Researcher: Which surface of the target does the binder cover?

Modeller: A mostly helical face of a hemerythrin-like domain-containing protein from Desulfovibrio sp., where charged residues border a hydrophobic patch. All structures and binding outcomes here are computed predictions, not assay results.

Researcher: The target sequence is MPVSWTEDLSVNNTTLNAQHKKLLNMLNELETAILLNQGDVRYHEIITKMSNYAKEHFQTEEALLTEHAFPDVEEHISEHDEFVANLMILMFEPEAEDNTPENVLAFLKEWLVNHIMGTDKQYAAYLSERGAG

The starting 93-residue minibinder is MRRFIAIIIEILKELLERLKKNRNNEASKAELFDEFKAFVKPKLSDHDDDDDDRDRFERMLDWLKDMNPRQAIRILKFRVKKLQKRMKKKEKQ

Here is the predicted structure of the unmutated complex.
Amino acid sequence: MPVSWTEDLSVNNTTLNAQHKKLLNMLNELETAILLNQGDVRYHEIITKMSNYAKEHFQTEEALLTEHAFPDVEEHISEHDEFVANLMILMFEPEAEDNTPENVLAFLKEWLVNHIMGTDKQYAAYLSERGAG
Amino acid sequence: MRRFIAIIIEILKELLERLKKNRNNEASKAELFDEFKAFVKPKLSDHDDDDDDRDRFERMLDWLKDMNPRQAIRILKFRVKKLQKRMKKKEKQ
Repeated sequence: MPVSWTEDLSVNNTTLNAQHKKLLNMLNELETAILLNQGDVRYHEIITKMSNYAKEHFQTEEALLTEHAFPDVEEHISEHDEFVANLMILMFEPEAEDNTPENVLAFLKEWLVNHIMGTDKQYAAYLSERGAG
Repeated sequence: MRRFIAIIIEILKELLERLKKNRNNEASKAELFDEFKAFVKPKLSDHDDDDDDRDRFERMLDWLKDMNPRQAIRILKFRVKKLQKRMKKKEKQ
């Protein structure tokens, strides 16, 4: 089931919202590739693209939080690093027992939505009060 | 594959140590990764599907090479800890 952008996902920052939308679109692209059985090459191409973009997005988000002295920035970075480490597993150890394309998709959907709706929301009000929206 | 996981832990620990020693030496980064690829080659040759495993591992090294060294070190520490937990869990079974 595709993930659609809703205003519930907004973190009140135009740049970060656009980047979150792009990650959600890549996730839907991955789901389409799985449902249409487009093959392992296409699947891994999308995973690699998502992984590279997530690294860039996290660097942008972390720089903004650091610039504005967000109190929980270290915890936020730690959550990003754990996800990137899991992406490394998905990209480079596909024989792990639970790494079917369907399980990978479910993991990515759950993590990304929960991160945006939970952890990223913690900074949304903080940055808006400082004119970083 | 307990033997494969142990080999991967050994390899990642060695990469982690080499990155720590060269954290502030940006000029040697490409040489570090080239030397490490040569170090890894014989260790992966003992695996039945080593051509595919070798290709995936080299892509992982290229992916880590594009990171700043501090980020790569943090991610490798997380990965080593996770693999060590998997090894301990299998030893209890």

Should phenylalanine in place of its Met60, with isoleucine in place of Met67, be avoided? Met60 touches target Met88 and Phe92, and Met67 target Lys55.

Modeller: Yes, predicted binding drops sharply, and no reliable pose emerges. Stiffer side chains may fit poorly where methionine can bend, but either substitution could be responsible.

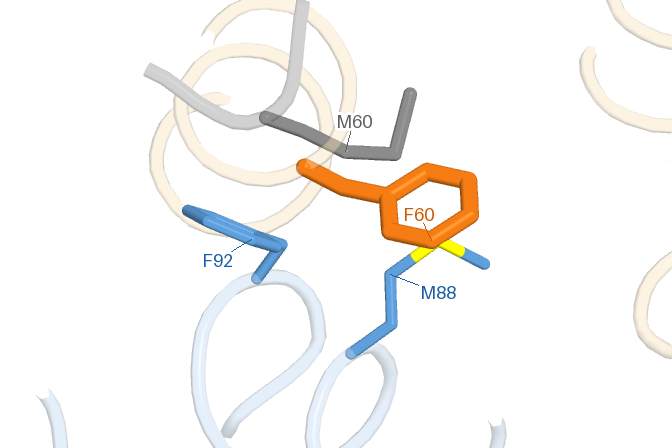
Phenylalanine (orange) in place of Met60 (gray), overlaid on the earlier pose beside target Met88 and Phe92 (blue). Each close-up shows one of several predicted models, with close polar atoms joined by dashes; the description keeps to bonds found in a majority of the models.

Researcher: Say whether this hurts or helps: glutamate in place of Arg56, glutamine in place of Met67 and tyrosine in place of Phe78. Arg56 touches target Phe92 and Pro94, and Phe78 target Glu82 and Ala85.

Modeller: It hurts predicted binding badly. Without a dependable pose, contacts cannot explain why.

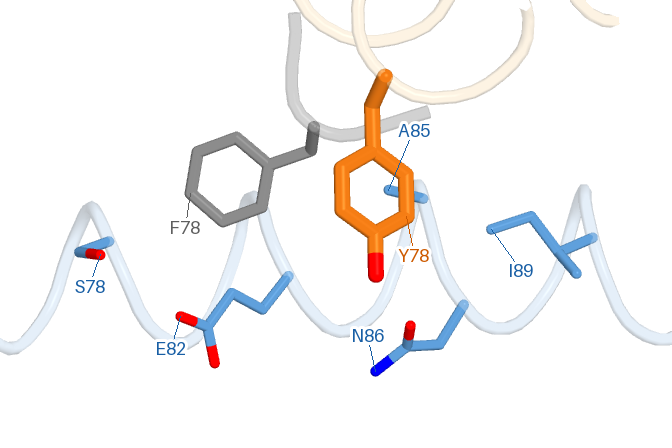
Tyrosine in place of Phe78, near target Glu82 and Ala85.

Researcher: Should I expect valine in place of Ile75 and glutamine in place of Arg79 to leave binding intact? Ile75 touches target Val84, Ala85 and Met88; Arg79 touches target Met88 and Ile89 and pairs with Glu93.

Modeller: Intact, by prediction. Valine meets target Asp81, Val84 and Ala85, while glutamine only grazes the surface, suggesting that salt bridge is dispensable. The start remains the running best.

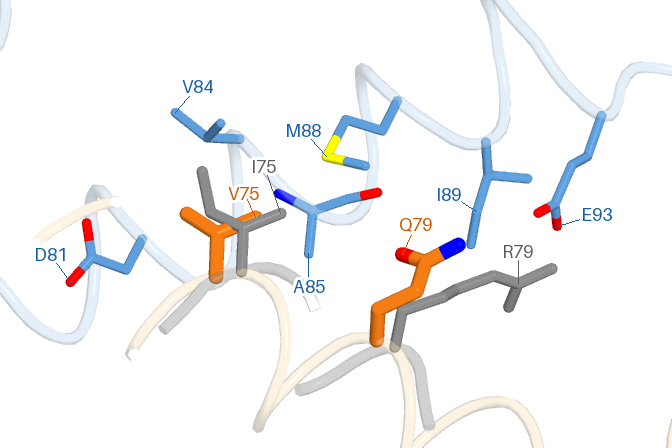
Valine in place of Ile75 and glutamine in place of Arg79, near target Ala85 and Met88.

Researcher: What's the likely effect of aspartate in place of Phe78, leucine in place of Arg79 and alanine in place of noncontacting Glu91?

Modeller: Likely no real change, so none is kept. Aspartate retains target Ala85, and leucine target Met88 and Ile89. The pose shifts, and new contacts, including binder Asp66 with target Lys55, may offset the lost ring.

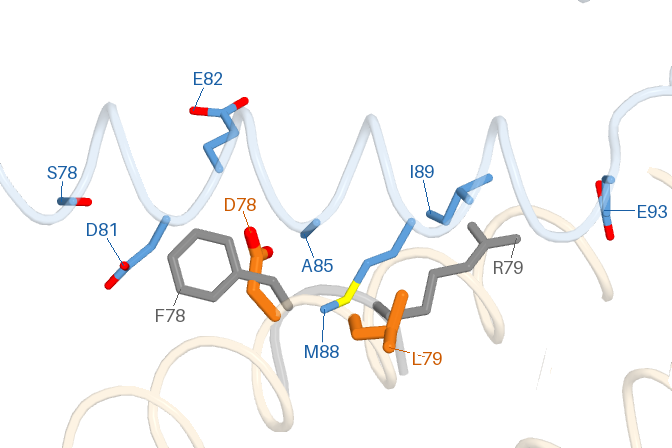
Aspartate in place of Phe78 and leucine in place of Arg79, near target Ala85 and Ile89.

Researcher: Do arginine in place of Gln71, which grazes target Gln59, and valine in place of Ile75 strengthen, weaken or preserve binding?

Modeller: They strengthen it, by this estimate, giving a new running best. Arginine forms salt bridges with target Glu62 and Asp81, while valine keeps isoleucine's contacts. Charge pairing plausibly contributes, though it isn't isolated.

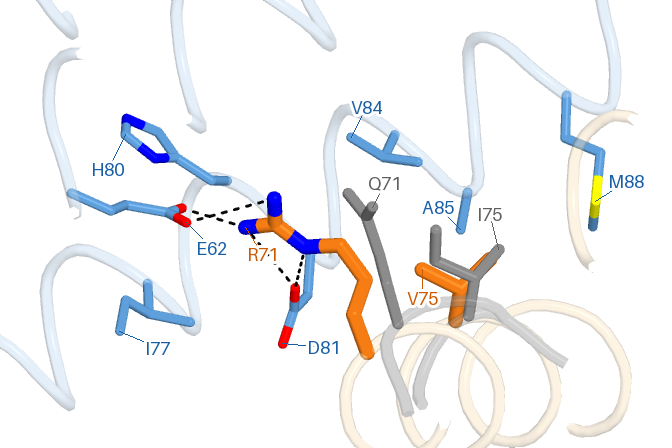
Arginine in place of Gln71 and valine in place of Ile75, near target Glu62, Asp81 and Val84.

Researcher: Does binding get worse or better with lysine in place of Arg79 and tyrosine in place of Arg86, which brushes target Ala96?

Modeller: Worse, the prediction says. Lysine preserves arginine's contacts, and tyrosine finds no lasting partner. Removing positive charge near an acidic target loop might be the cost.

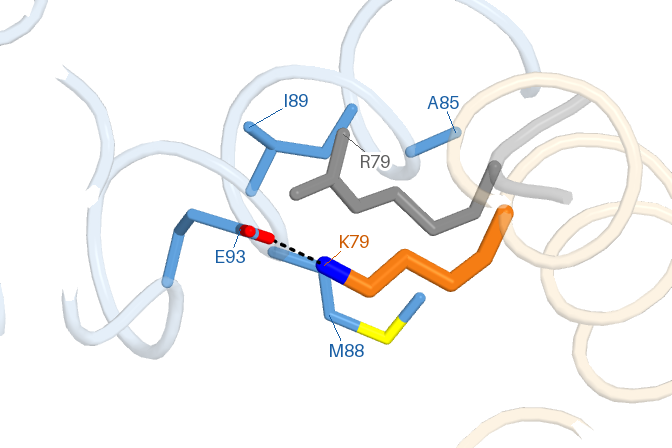
Lysine in place of Arg79, near target Ile89 and Glu93.

Researcher: Should lysine in place of Arg79 be avoided alongside glycine in place of Asp66, which pairs with target Lys55?

Modeller: Not necessarily; this candidate is predicted neutral and isn't kept. Glycine's backbone hydrogen-bonds to target Gln59, and lysine still pairs with target Glu93. That casts suspicion on the previous candidate's tyrosine.

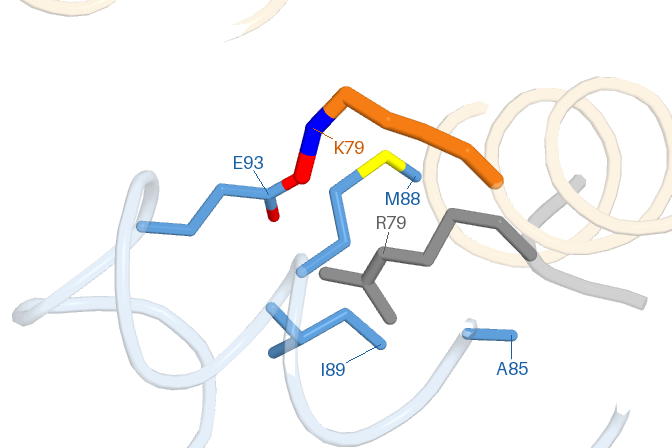
Lysine in place of Arg79, near target Met88 and Glu93.

Researcher: Do serine in place of Met1, tyrosine in place of Phe4 and isoleucine in place of Lys82 hurt or help? Only Lys82 reaches the target, lightly, at Asn86.

Modeller: They help predicted binding, and all carry forward. Isoleucine rests against target Ala85 and Ile89, nonpolar partners that probably suit it better than lysine. Serine grazes target Glu95 and tyrosine has no steady partner, but neither can be discounted.

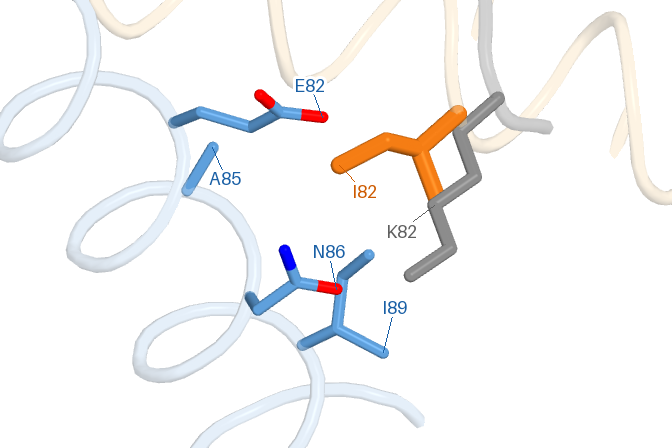
Isoleucine in place of Lys82, near target Ala85 and Ile89.

Researcher: Should I expect a change from lysine in place of Leu64 and valine in place of Phe78? Leu64 touches target Met88; Phe78 now covers target Ser78, Asp81 and Glu82.

Modeller: Yes, a large predicted change for the worse. Lysine brings charge against hydrophobic target Met88, and valine reaches only target Ala85. Either could hurt, with no new contacts elsewhere to compensate.

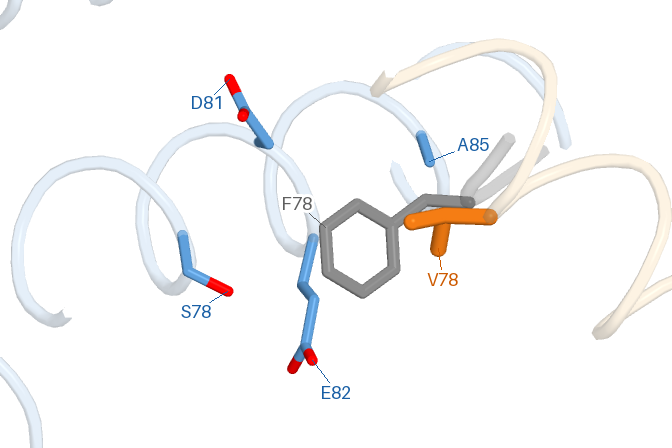
Valine in place of Phe78, near target Glu82 and Ala85.

Researcher: What's the likely effect of tyrosine in place of Ser1, glycine in place of Phe78 and glutamate in place of Arg86? Ser1 skims target Glu95, and Arg86 target Ile89.

Modeller: A large expected loss. Tyrosine and glycine make only faint contacts, and glutamate sits near target Glu95. Charge repulsion, lost packing and glycine's tendency to loosen helices may all contribute.

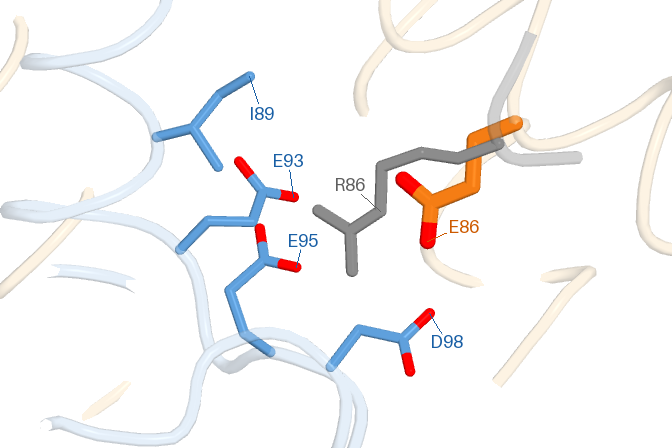
Glutamate in place of Arg86, near target Glu93, Glu95 and Asp98.

Researcher: What's your estimate for arginine in place of Pro42, glutamate in place of Trp63 and glutamine in place of Arg79? Pro42 has no steady contact, Trp63 spans target residues including Lys55, Met88 and Phe92, and Arg79 touches target Met88 and Ile89.

Modeller: Modelled binding strengthens, making this the running best. Glutamate pairs with target Lys55 and touches Met88; glutamine meets target Ala85 and Ile89. The pose shifts, bringing binder Ile8 onto target Phe92 and binder Met67 onto target Met88, which may repay the loss of tryptophan.

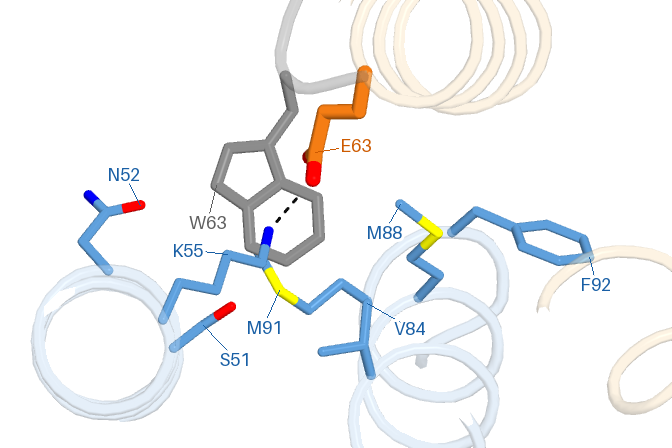
Glutamate in place of Trp63, near target Lys55 and Met88.

Researcher: Is binding worse or better with tyrosine in place of Arg56, lysine in place of Arg74 and valine in place of Arg86? On the target, these arginines respectively engage Phe92's backbone, Glu74 and Asp81, and Asp98 and Asn99.

Modeller: Worse, as modelled. Tyrosine touches target Phe92 without the hydrogen bond, lysine keeps only target Glu74, and valine grazes target Glu93. The lost polar links probably matter.

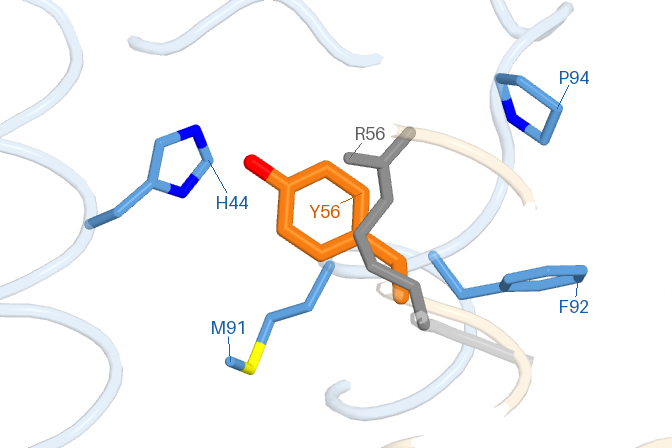
Tyrosine in place of Arg56, near target Phe92 and Pro94.

Researcher: Should tyrosine in place of each of Ile5, Ile8 and Arg71 be avoided? Ile5 touches target Glu93, Ile8 target Phe92, and Arg71 bridges target Glu62 and Asp81.

Modeller: No, predicted binding rises, and all three are kept. Binder Tyr5 and Tyr8 retain those partners, while Tyr71 makes only glancing contact. Binder Val75 regains target Val84, and binder Arg86 pairs with target Glu93, but the contacts don't clearly explain the gain.

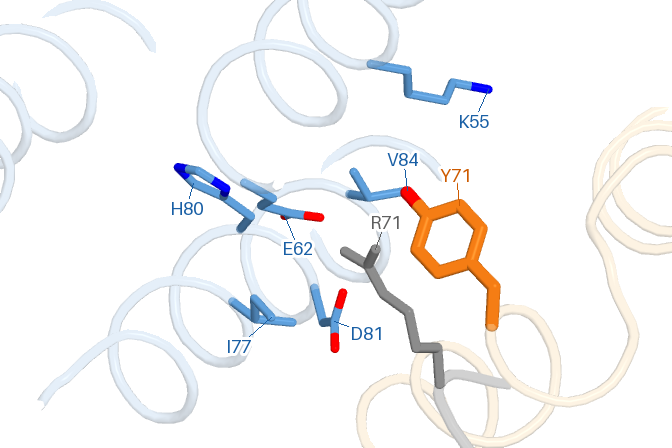
Tyrosine in place of Arg71, near target Lys55, Asp81 and Val84.

Researcher: Say whether valine in place of Glu10, alanine in place of Val40 and lysine in place of Arg86 hurt or help. Only Arg86 holds the target, at Glu93.

Modeller: They hurt predicted binding greatly, leaving no trustworthy pose. The substitutions outside the interface might disturb the binder's fold.

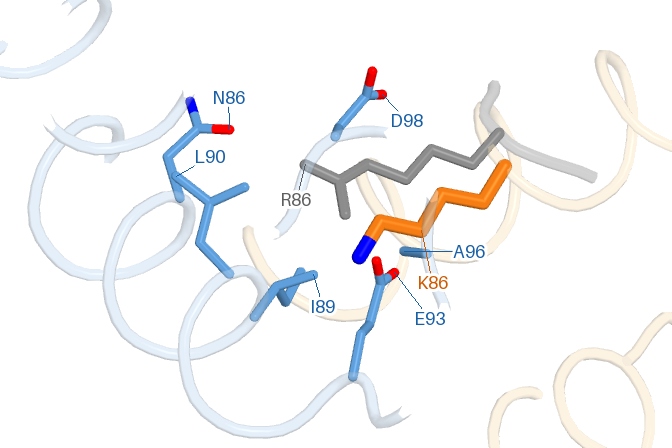
Lysine in place of Arg86, overlaid on the earlier pose near target Glu93.

Researcher: Will binding change with arginine in place of the lightly touching Tyr71, arginine in place of noncontacting Lys85, and lysine in place of Arg86?

Modeller: It is expected to stay intact, so the running best stands. Binder Arg71 again bridges target Glu62 and Asp81, and binder Lys86 holds target Glu93. That lysine alone therefore seems unlikely to explain the previous loss.

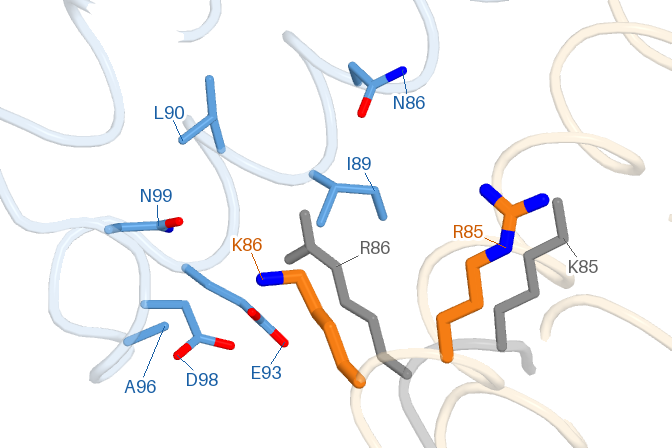
Arginine in place of Lys85 and lysine in place of Arg86, near target Glu93 and Asp98.

Researcher: What's the likely effect of arginine in place of Tyr71 with asparagine in place of His47, which lacks steady contact?

Modeller: A predicted loss. Arginine's salt bridges return, but binder Val75 loses target Val84 and binder Arg86 loses target Glu93. That broken pair might matter, though asparagine's role is unclear.

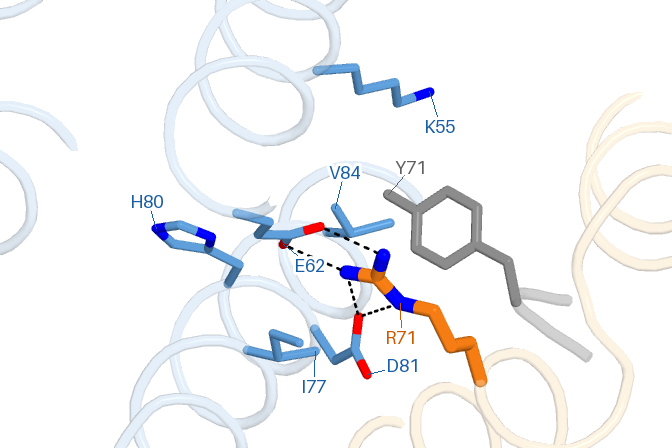
Arginine in place of Tyr71, near target Glu62 and Asp81.

Researcher: Would isoleucine in place of Tyr8, leucine in place of Met60 and tyrosine in place of Glu63 strengthen, weaken or preserve binding? Together the old residues cover target Phe92, Met88 and Lys55.

Modeller: Weaken it greatly, by this estimate. Isoleucine and leucine keep their partners, and tyrosine packs broadly but forfeits the salt bridge. Binder Arg56 also loses its hydrogen bond to target Phe92, so extra packing may not compensate in this pose.

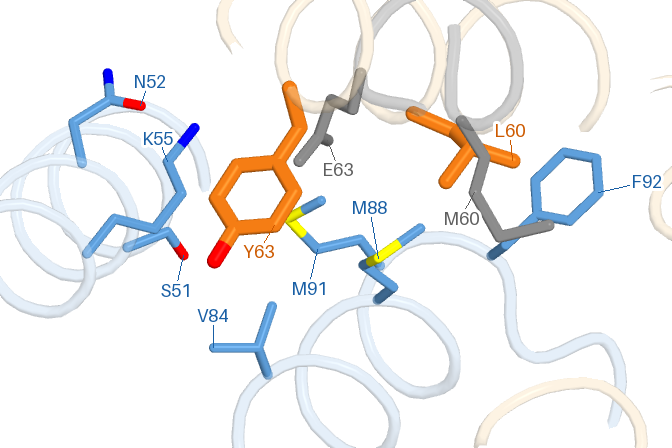
Tyrosine in place of Glu63 and leucine in place of Met60, near target Lys55, Met88 and Phe92.

Researcher: Is binding worse or better with tryptophan in place of Phe57, leucine in place of Met67 and threonine in place of Gln79? Their target partners are, respectively, Phe92, Met88, and Ala85 with Ile89.

Modeller: Worse, by prediction. On the target, tryptophan only brushes Phe92, leucine moves to Lys55, and threonine keeps just Ile89. Thinner coverage of the hydrophobic patch is a plausible cause.

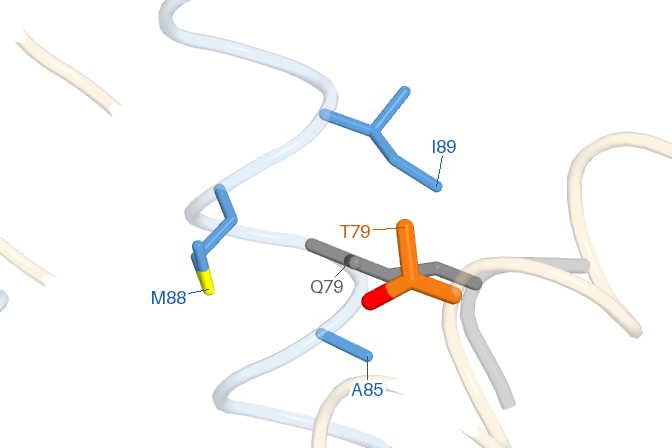
Threonine in place of Gln79, near target Ala85 and Ile89.

Researcher: Which candidate is best overall?

Modeller: The one that introduces Tyr5, Tyr8 and Tyr71 into the binder, inheriting Ser1, Tyr4, Arg42, Glu63, Val75, Gln79 and Ile82. Its predicted binding is far better than the start's, with a confidently modelled interface.

Its sequence is SRRYYAIYIEILKELLERLKKNRNNEASKAELFDEFKAFVKRKLSDHDDDDDDRDRFERMLDELKDMNPRYAIRVLKFQVKILQKRMKKKEKQ

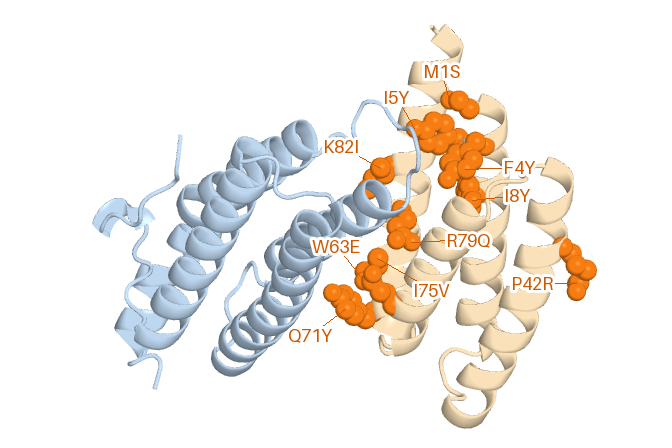
The final complex, with the target pale blue, the binder pale orange and side chains differing from the start as orange spheres.

Researcher: What does this target want from a binder?

Modeller: The predictions favor hydrophobic cover for target Met88 and Phe92, from binder Tyr8, Phe57, Met60, Leu64 and Met67, and aliphatic side chains at binder positions 75, 82 and 83 along target Val84, Ala85 and Ile89. Around that core, they favor polar partners: binder Arg56 for target Phe92's backbone, binder Glu63 for target Lys55, binder Arg74 for target Asp81, and positive charge at binder position 86 for target Glu93. Binder positions 71 and 79 are more tolerant.

Since substitutions come in groups, individual warnings are inferences. Still, the predictions lean against replacing binder Met60 or Met67, putting charge at 64, removing the positive charge at 86, or shrinking Phe78 without compensating contacts.